# Mutating a nanobody against a helix-turn-helix protein

The starting design was a 126-residue nanobody (VHH) modelled against a helix-turn-helix domain-containing protein.

Target sequence: MTTTDQARPFRLVLTVEEAADRLGIGRTLMYALVSAGEVESVRIGRLRRVPTDALDDYVLRLRTLGGAA

Starting nanobody: EVQLVESGGGLVQPGGSLRLSCAASGRTDSIGVMAWFRQAPGQEREFVAGIVLEPGLPLYADSVRGRFTNSRDNSKNTLYLQMNSLRAEDTAVYYCAAMEEVEEDEDDEPDPWPYWGQGTLVTVSS

Folding the sequences together gives this model.
Amino acid sequence: MTTTDQARPFRLVLTVEEAADRLGIGRTLMYALVSAGEVESVRIGRLRRVPTDALDDYVLRLRTLGGAA
Amino acid sequence: EVQLVESGGGLVQPGGSLRLSCAASGRTDSIGVMAWFRQAPGQEREFVAGIVLEPGLPLYADSVRGRFTNSRDNSKNTLYLQMNSLRAEDTAVYYCAAMEEVEEDEDDEPDPWPYWGQGTLVTVSS
């Protein structure tokens, strides 16, 4: 029986794959969301990264739109 | 290996409507997302609308939400963009693009859109 300490160092920005894992969705869908601007991304050089706050904002928008329907 | 051909562009008055079509051919079974982008003079290409084919999720840029509707026919080889309430700022070359569906390992993919059409011009002018 093992218990894992989940207190990990916090990252300010994620790769697209990490962001997809955080939301529990596939990479294809996350790339589509980023391309559409539904999830904000930034560039560090040529690398595309997803700020953790962008995921929170996306979830909030989903809750707001779904609630309004 | 995937070819995209846009059609339906033209000249329309402000407030008017147009319907764009994008026909996909070749190895279309690997496509996971189809989308529309546009590029106005002096501007970078920007996302307009798209559909994630599984589960059929539509996506829209804020600038077109409520005015444009994308859809697919039952064959899943043709993407449409119904553009209503057109404005002068919608004037652009509209491009169809496609992304492969494959959920692979942890590759860095900074721009996942390998397939693009040649574009179709939409001019909104009085």
């Amino acid at each position: 029986m093992t218990t894992t300490d989940q207190a990990r160092p916090f990252r300010l920005v994620l790769t697209v794959e990490e962001a997809a894992d955080r939301l529990g969705i596939g990479r294809t869908l996350m790339y589509a969301l980023v391309s559409a601007g539904e999830v904000e991304s930034v560039r560090i050089g040529r690398l595309r990264r997803v700020p953790t706050d962008a995921l929170d904002d996306y979830v909030l928008r989903l809750r707001t739109l779904g609630g309004a329907a | 290996e995937v070819q995209l051909v846009e059609s339906g562009g033209g000249l329309v008055q402000p407030g008017g409507s147009l319907r764009l079509s994008c026909a996909a051919s070749g190895r279309t079974d690997s496509i996971g997302v189809m989308a529309w982008f546009r590029q106005a003079p002096g501007q970078e290409r920007e996302f307009v609308a798209g559909i994630v084919l599984e589960p059929g999720l539509p996506l829209y840029a804020d600038s077109v939400r409520g005015r444009f509707t994308n859809s697919r026919d039952n064959s899943k080889n043709t993407l449409y963009l119904q553009m209503n309430s057109l404005r002068a700022e919608d004037t652009a070359v509209y491009y169809c693009a496609a992304m492969e569906e494959v959920e692979e390992d942890e590759d860095d993919e900074p721009d996942p859109w390998p397939y693009w059409g040649q574009g179709t011009l939409v001019t909104v002018s009085s």

The nanobody sat mainly along a helical stretch of the target. From CDR1, V33 rested on target A32, while in CDR2, V52 met target L29 and L59 covered target A32 and A36. In CDR3, M99 and P112 lay against target Y31, and W113 both touched and hydrogen-bonded to target S35. The framework took part too, with F47 against target S35 and A36, and R65 in a salt bridge with target E38.

All structures and binding effects described here were computed, not measured. Residues are numbered sequentially along each chain, not by an antibody scheme. Each round mutated the best nanobody so far, called the reference, and was compared with it.

## Round 1: L59→I and E101→V

Combining L59→I in CDR2 with E101→V in CDR3 gave a poorer predicted binder. L59 had covered target A32 and A36, whereas E101 had only grazed target T28. Isoleucine branches closer to the backbone than leucine and may have fitted the alanines less well, but the variant could not be placed reliably enough to tell.

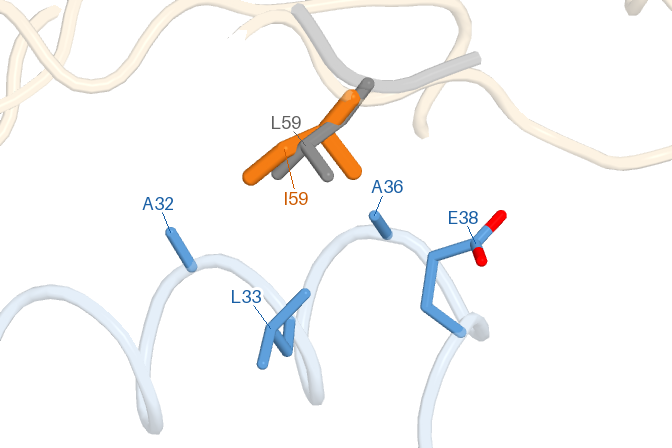
L59→I near target A32, L33, A36 and E38, with the old side chain in gray, the new one in orange and target residues in blue. Dashes in these pictures mark polar contacts in a single prediction; the description keeps to bonds found in a majority of the models.

## Round 2: L59→Y and E103→Q

L59→Y, paired with E103→Q in CDR3, was computed to be unfavorable. A bulky, polar-tipped ring replaced the leucine over the target's alanines, and a negative charge disappeared from the fringe of target R27. The resulting pose was uncertain, so a poor fit for tyrosine remains an inference.

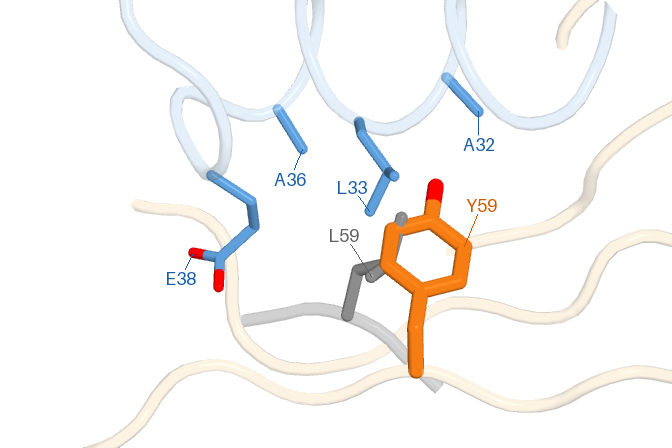
L59→Y beside target A32, L33, A36 and E38.

## Round 3: P55→L and E103→K

With P55→L in CDR2 and E103→K in CDR3, the nanobody was a better predicted binder. P55 had made no lasting contact, but L55 settled against target L29, a natural pairing of nonpolar side chains. Position 103 went from brushing target R27 to forming a backbone hydrogen bond with it. Since lysine and arginine are both positive, that bond suggests a change in loop placement rather than charge attraction. Either mutation could have supplied the gain, and both were carried into the new reference.

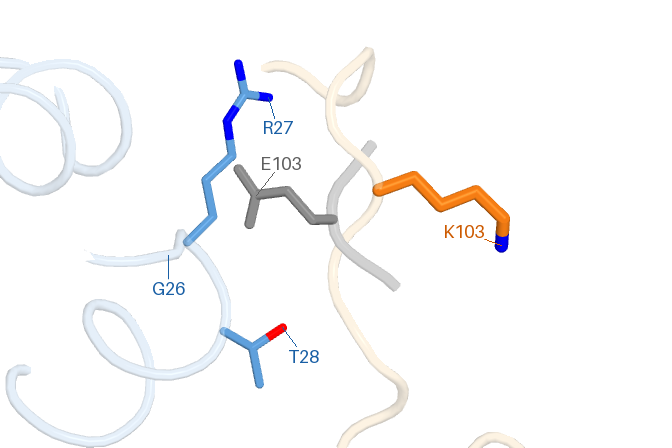
E103→K with target G26, R27 and T28.

## Round 4: V33→D and E106→N

V33→D in CDR1 and E106→N in CDR3 were together predicted to be severely damaging. V33 had rested on target A32, while E106 had lightly touched target E17 and R27. No dependable pose emerged. Burying aspartate against alanine would plausibly be costly, because a methyl group cannot replace the water that a charge gives up.

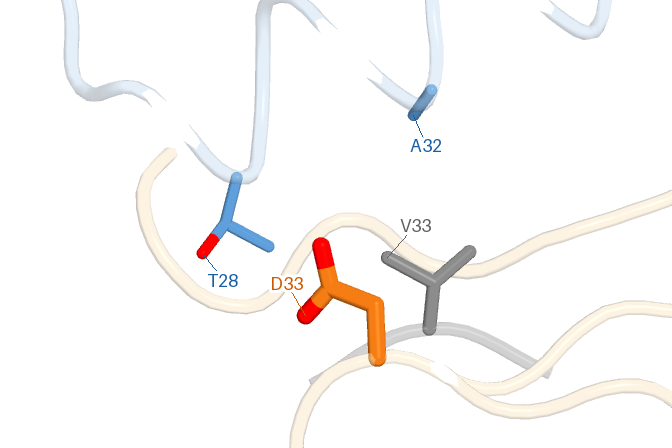
V33→D next to target T28 and A32.

## Round 5: L59→P and D108→T

A far poorer predicted binder came from L59→P with the CDR3 mutation D108→T. In the reference, L59 lay across target A32, L33 and A36, and D108 just reached target R49. Proline is shorter than leucine and constrains the backbone, so it may have disrupted that nonpolar patch, although the new contacts could not be established.

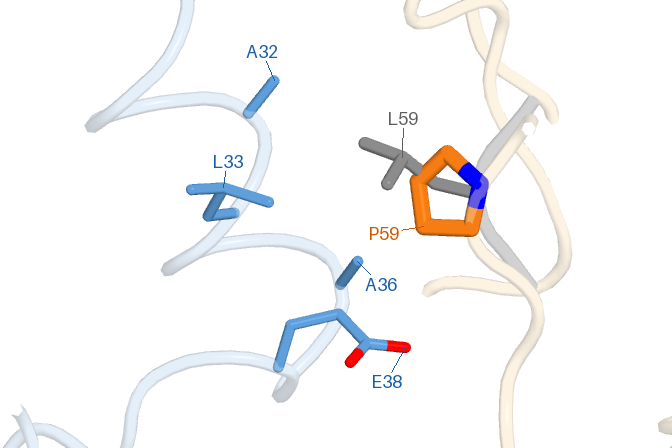
L59→P, with the variant laid onto the reference pose, near target A32, L33, A36 and E38.

## Round 6: D107→W and D108→N

The adjacent CDR3 mutations D107→W and D108→N were computed to be strongly unfavorable. D107 had had no stable partner, and D108 only a marginal one in target R49. The loop lost negative charge and gained a large ring, but with no trustworthy pose, the contacts did not explain so large a loss.

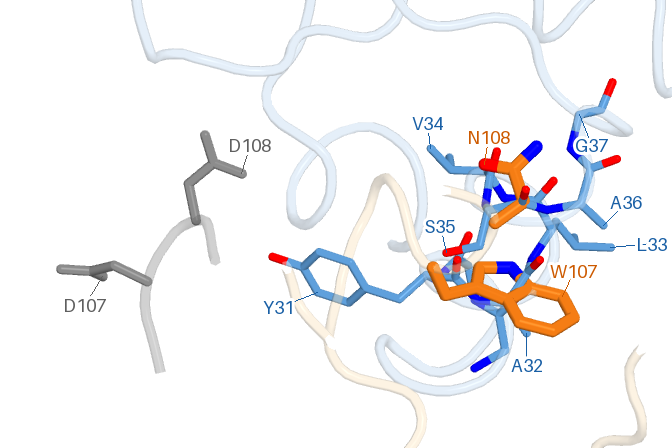
D107→W and D108→N overlaid on the reference pose, with target residues L29 through G37.

## Round 7: L55→F and M99→L

Introducing L55→F in CDR2 and M99→L in CDR3 made the nanobody a much poorer predicted binder. F55 lost the contact that leucine had made with target L29. M99 had spanned target T28 and Y31, whereas L99 reached only T28. Binder D107 also came close to the similarly charged target E17. Both replacements were hydrophobic, which suggests that shape and reach mattered as well as nonpolar character.

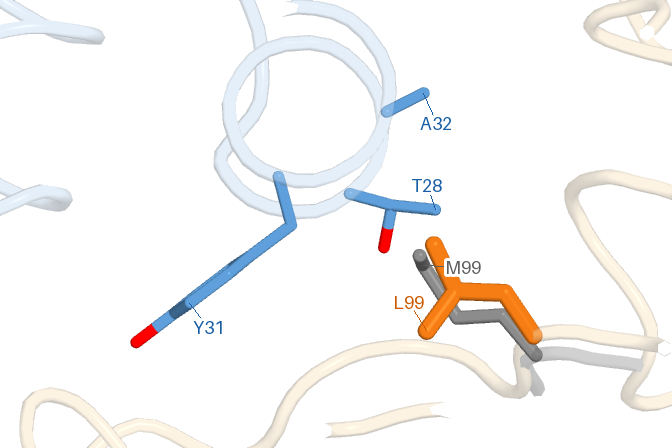
M99→L beside target T28, Y31 and A32.

## Round 8: E100→M and E104→D

In CDR3, E100→M and E104→D were predicted to be tolerated, with essentially no change. M100 skimmed target T28 as the glutamate had. D104 turned a faint contact with target R27 into a backbone hydrogen bond, while binder L59 slipped off target L33. These changes may have offset each other, and neither mutation was kept.

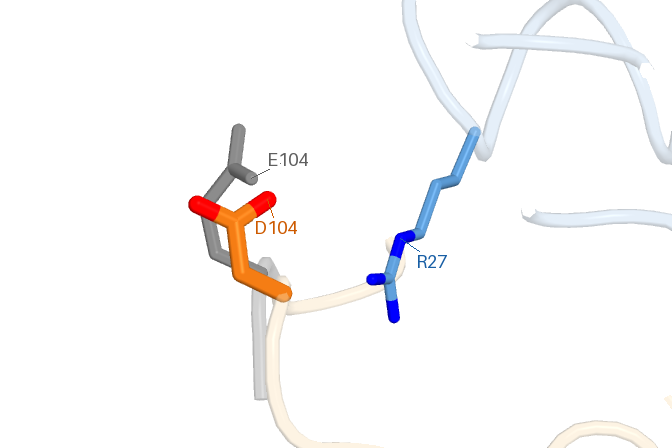
E104→D next to target R27.

## Round 9: E106→Q and D107→W

The CDR3 pair E106→Q and D107→W was predicted to be highly damaging. E106 had been at the margin of target E17 and R27, D107 had made no consistent contact, and the variant's placement was unresolved. Tryptophan at 107 was shared with round 6, making it a suspect, though it was never tried alone.

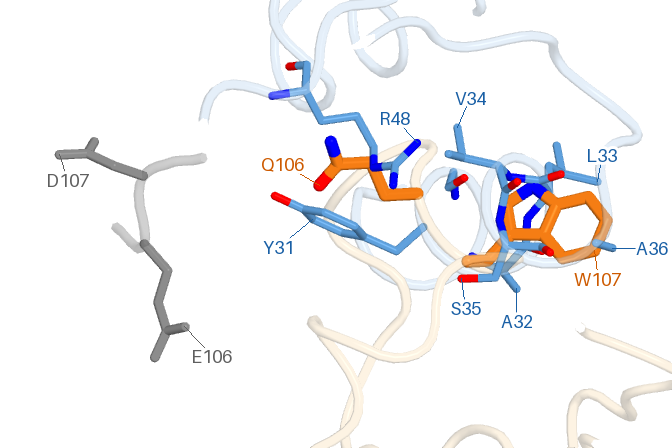
E106→Q and D107→W superposed on the reference pose, with target M30 through A36 and R48.

## Round 10: L59→E and P110→D

The variant carrying L59→E in CDR2 and P110→D in CDR3 was a far poorer predicted binder. L59 had covered target A32, L33 and A36, and P110 had grazed target R43. No reliable pose was found. A carboxylate would be expected to suit that nonpolar patch badly, and removing proline may also have loosened CDR3.

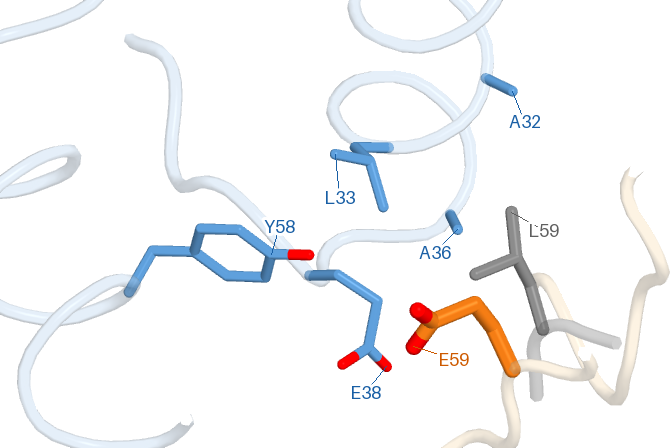
L59→E with target A32, L33, A36, E38 and Y58.

## Round 11: L57→Q and E109→D

Together, L57→Q in CDR2 and E109→D in CDR3 were computed to be unfavorable. Position 57 stayed at the edge of target L29, while position 109 traded glancing contacts with target E17 and Y31 for one with target R46. Binder D107 gained a salt bridge to target R49. That gain was perhaps outweighed as L59 left target L33, M99 left target T28, and binder D62 approached the negative target E38.

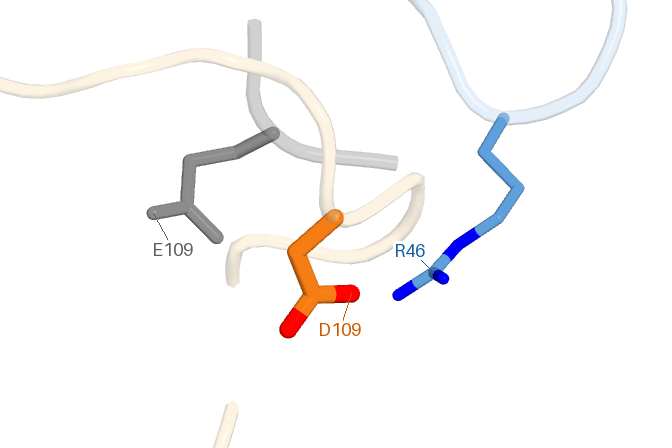
E109→D near target R46, with the old binder laid onto the new pose.

## Round 12: M99→G and V102→E

Making M99→G and V102→E in CDR3 was predicted to be very damaging. M99 had lain against target T28 and Y31. V102 had nestled among target R27, T28 and Y31, with a backbone hydrogen bond to T28. The new arrangement was uncertain, but removing one side chain and charging the other probably dismantled this nonpolar cluster.

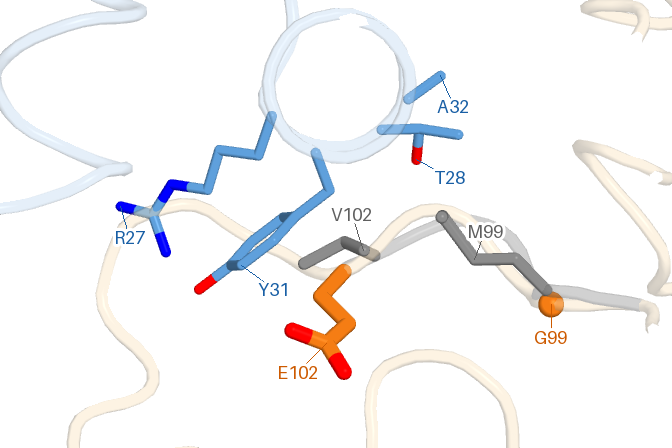
M99→G and V102→E placed on the reference pose, with target R27, T28, Y31 and A32.

## Round 13: E106→V and W113→Y

A poorer predicted binder resulted from E106→V and W113→Y, both in CDR3. Y113 preserved tryptophan's packing and hydrogen bond with target S35. Position 106, previously just touching target E17 and R27, made a backbone hydrogen bond to target Y31, and D107 formed a salt bridge with target R49. However, L59 lost target L33 and M99 lost target T28. These mixed changes offered no clear explanation.

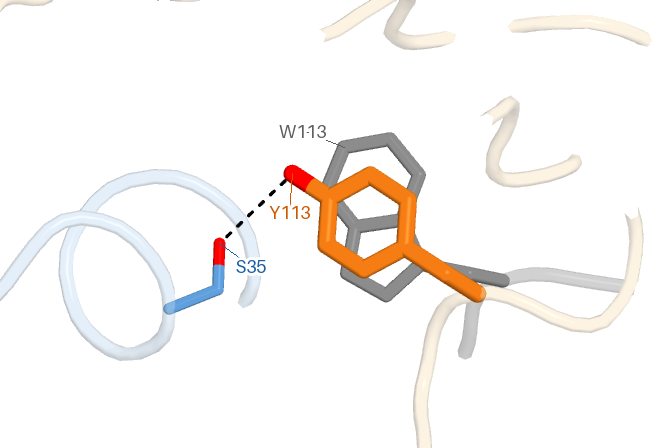
W113→Y beside target S35.

## Round 14: E109→I and P114→K

The CDR3 mutations E109→I and P114→K were computed to be favorable. E109 had only brushed target E17 and Y31, whereas I109 lay against Y31 and formed a backbone hydrogen bond with it. K114, like the proline before it, had no steady partner. Binder D107 gained a salt bridge to target R27, though it also neared the negative target E17.

Placing a nonpolar side chain against tyrosine is a plausible source of the gain, but an indirect effect of K114 cannot be excluded. L59 again lost target L33 and M99 lost target T28, so those losses alone probably did not decide rounds 11 and 13. Both mutations joined the reference.

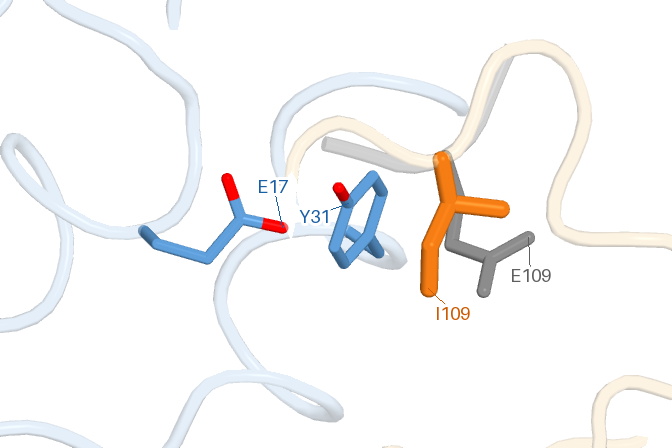
E109→I with target E17 and Y31.

## Round 15: P58→V and V102→D

P58→V in CDR2 with V102→D in CDR3 was predicted to be damaging. Position 58 had no persistent contact before or after. D102 kept the backbone hydrogen bond to target T28 but gave up valine's packing against target R27, T28 and Y31, and E101 lost its hydrogen bond to target T28. L59 and M99 regained target L33 and T28, respectively. As in round 12, an acid seemed a poor substitute for V102 despite the nearby arginine.

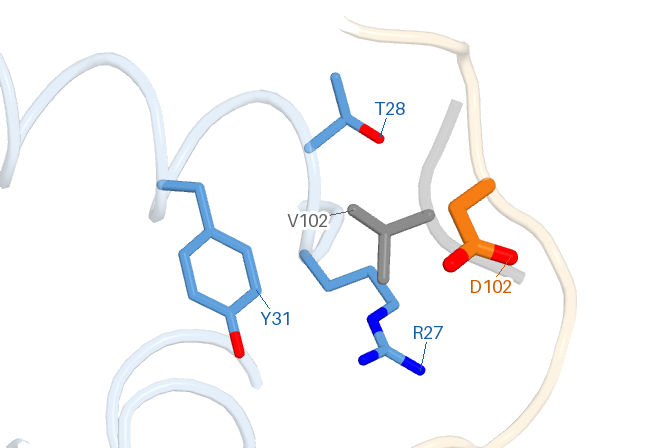
V102→D among target R27, T28 and Y31.

## Round 16: L57→F and P112→L

With L57→F in CDR2 and P112→L in CDR3, the design was a poorer predicted binder. F57 pressed against target L29, which leucine had only grazed, and L112 stayed on target Y31, but the pose shifted. L55 came off target L29, and E104 and E106 lost their backbone hydrogen bonds to target R27, with E106 bonding to target Y31 instead. Binder D105 moved against the like-charged target E17. The local gain apparently came at a greater cost elsewhere.

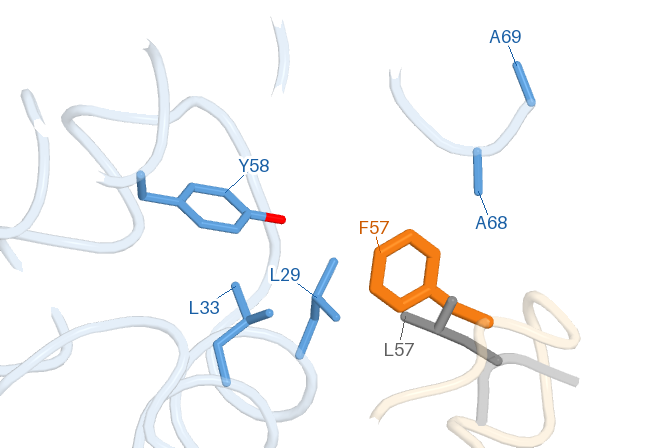
L57→F with target L29, L33, Y58, A68 and A69.

## Round 17: D107→N and P112→W

Pairing D107→N with P112→W in CDR3 was computed to be unfavorable. W112 extended proline's contact with target Y31 to include target V34 and R48. N107 lay against target E17 without charge repulsion, but its link to target R27 was a hydrogen bond in place of a salt bridge. Binder D108 now brought its own negative charge near target E17. These electrostatic costs may have exceeded the value of broader packing.

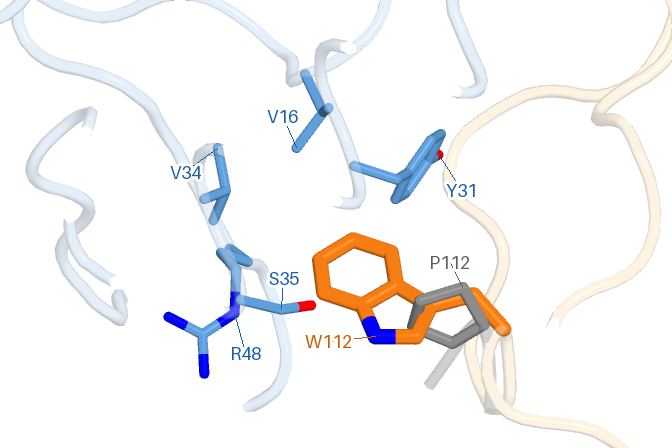
P112→W with target V16, Y31, V34, S35 and R48.

## Round 18: G32→N and L59→P

G32→N in CDR1 and L59→P in CDR2 yielded a much poorer predicted binder. Binder position 32 remained in slight contact with target T28. P59 kept target A36 but no longer reached target A32. Elsewhere, E101 lost its hydrogen bond to target T28, and D108 approached the like-charged target E17. The result echoed round 5 and was consistent with proline covering the alanines poorly.

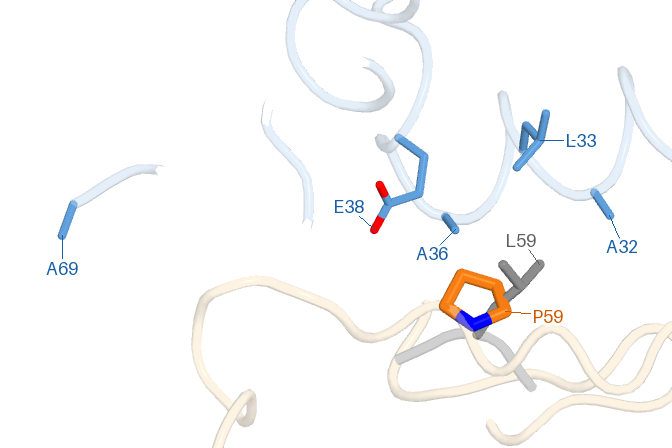
L59→P near target A32, L33, A36, E38 and A69.

## The final design: P55→L, E103→K, E109→I and P114→K

The best design came from round 14 and retained the mutations of round 3. It was a far better predicted binder than the start, with moderate confidence in its modelled interface.

Final nanobody: EVQLVESGGGLVQPGGSLRLSCAASGRTDSIGVMAWFRQAPGQEREFVAGIVLELGLPLYADSVRGRFTNSRDNSKNTLYLQMNSLRAEDTAVYYCAAMEEVKEDEDDIPDPWKYWGQGTLVTVSS

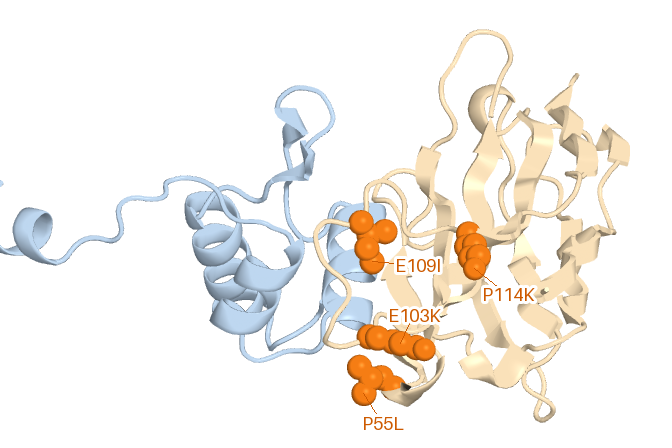
The whole final complex, with the target in pale blue, the binder in pale orange and side chains that differ from the start as orange spheres.

## What the target wants from a binder

Mutations always came in pairs, so preferences at single positions are inferences. Along the target's helical face, the predictions favored medium-sized nonpolar side chains: L55 on target L29, V33 on target A32, and L59 across target A32 and A36. Around target Y31 they favored a nonpolar cluster of binder M99, V102, I109 and P112. The aromatic F47 and W113 covered target S35, with W113 also supplying a hydrogen bond.

Polar contacts completed the modelled interface. Binder R65, D107 and D108 formed salt bridges with target E38, R27 and R49, respectively, and E101 hydrogen-bonded to target T28. E104 and E106 held target R27 through backbone hydrogen bonds, which say less about side-chain preference. Neither K103 nor K114 was among the final interface's main contacts.

The predictions argued against acids at binder positions 33, 59 and 102, against shortening M99, and against removing the charges at 107 and 108. Every variant that replaced L59 fared worse, as did every one that introduced a new aromatic residue, even when it added contacts. Overall, they favored closely fitting aliphatic side chains on the helix, with acidic CDR3 residues kept within reach of the target's arginines.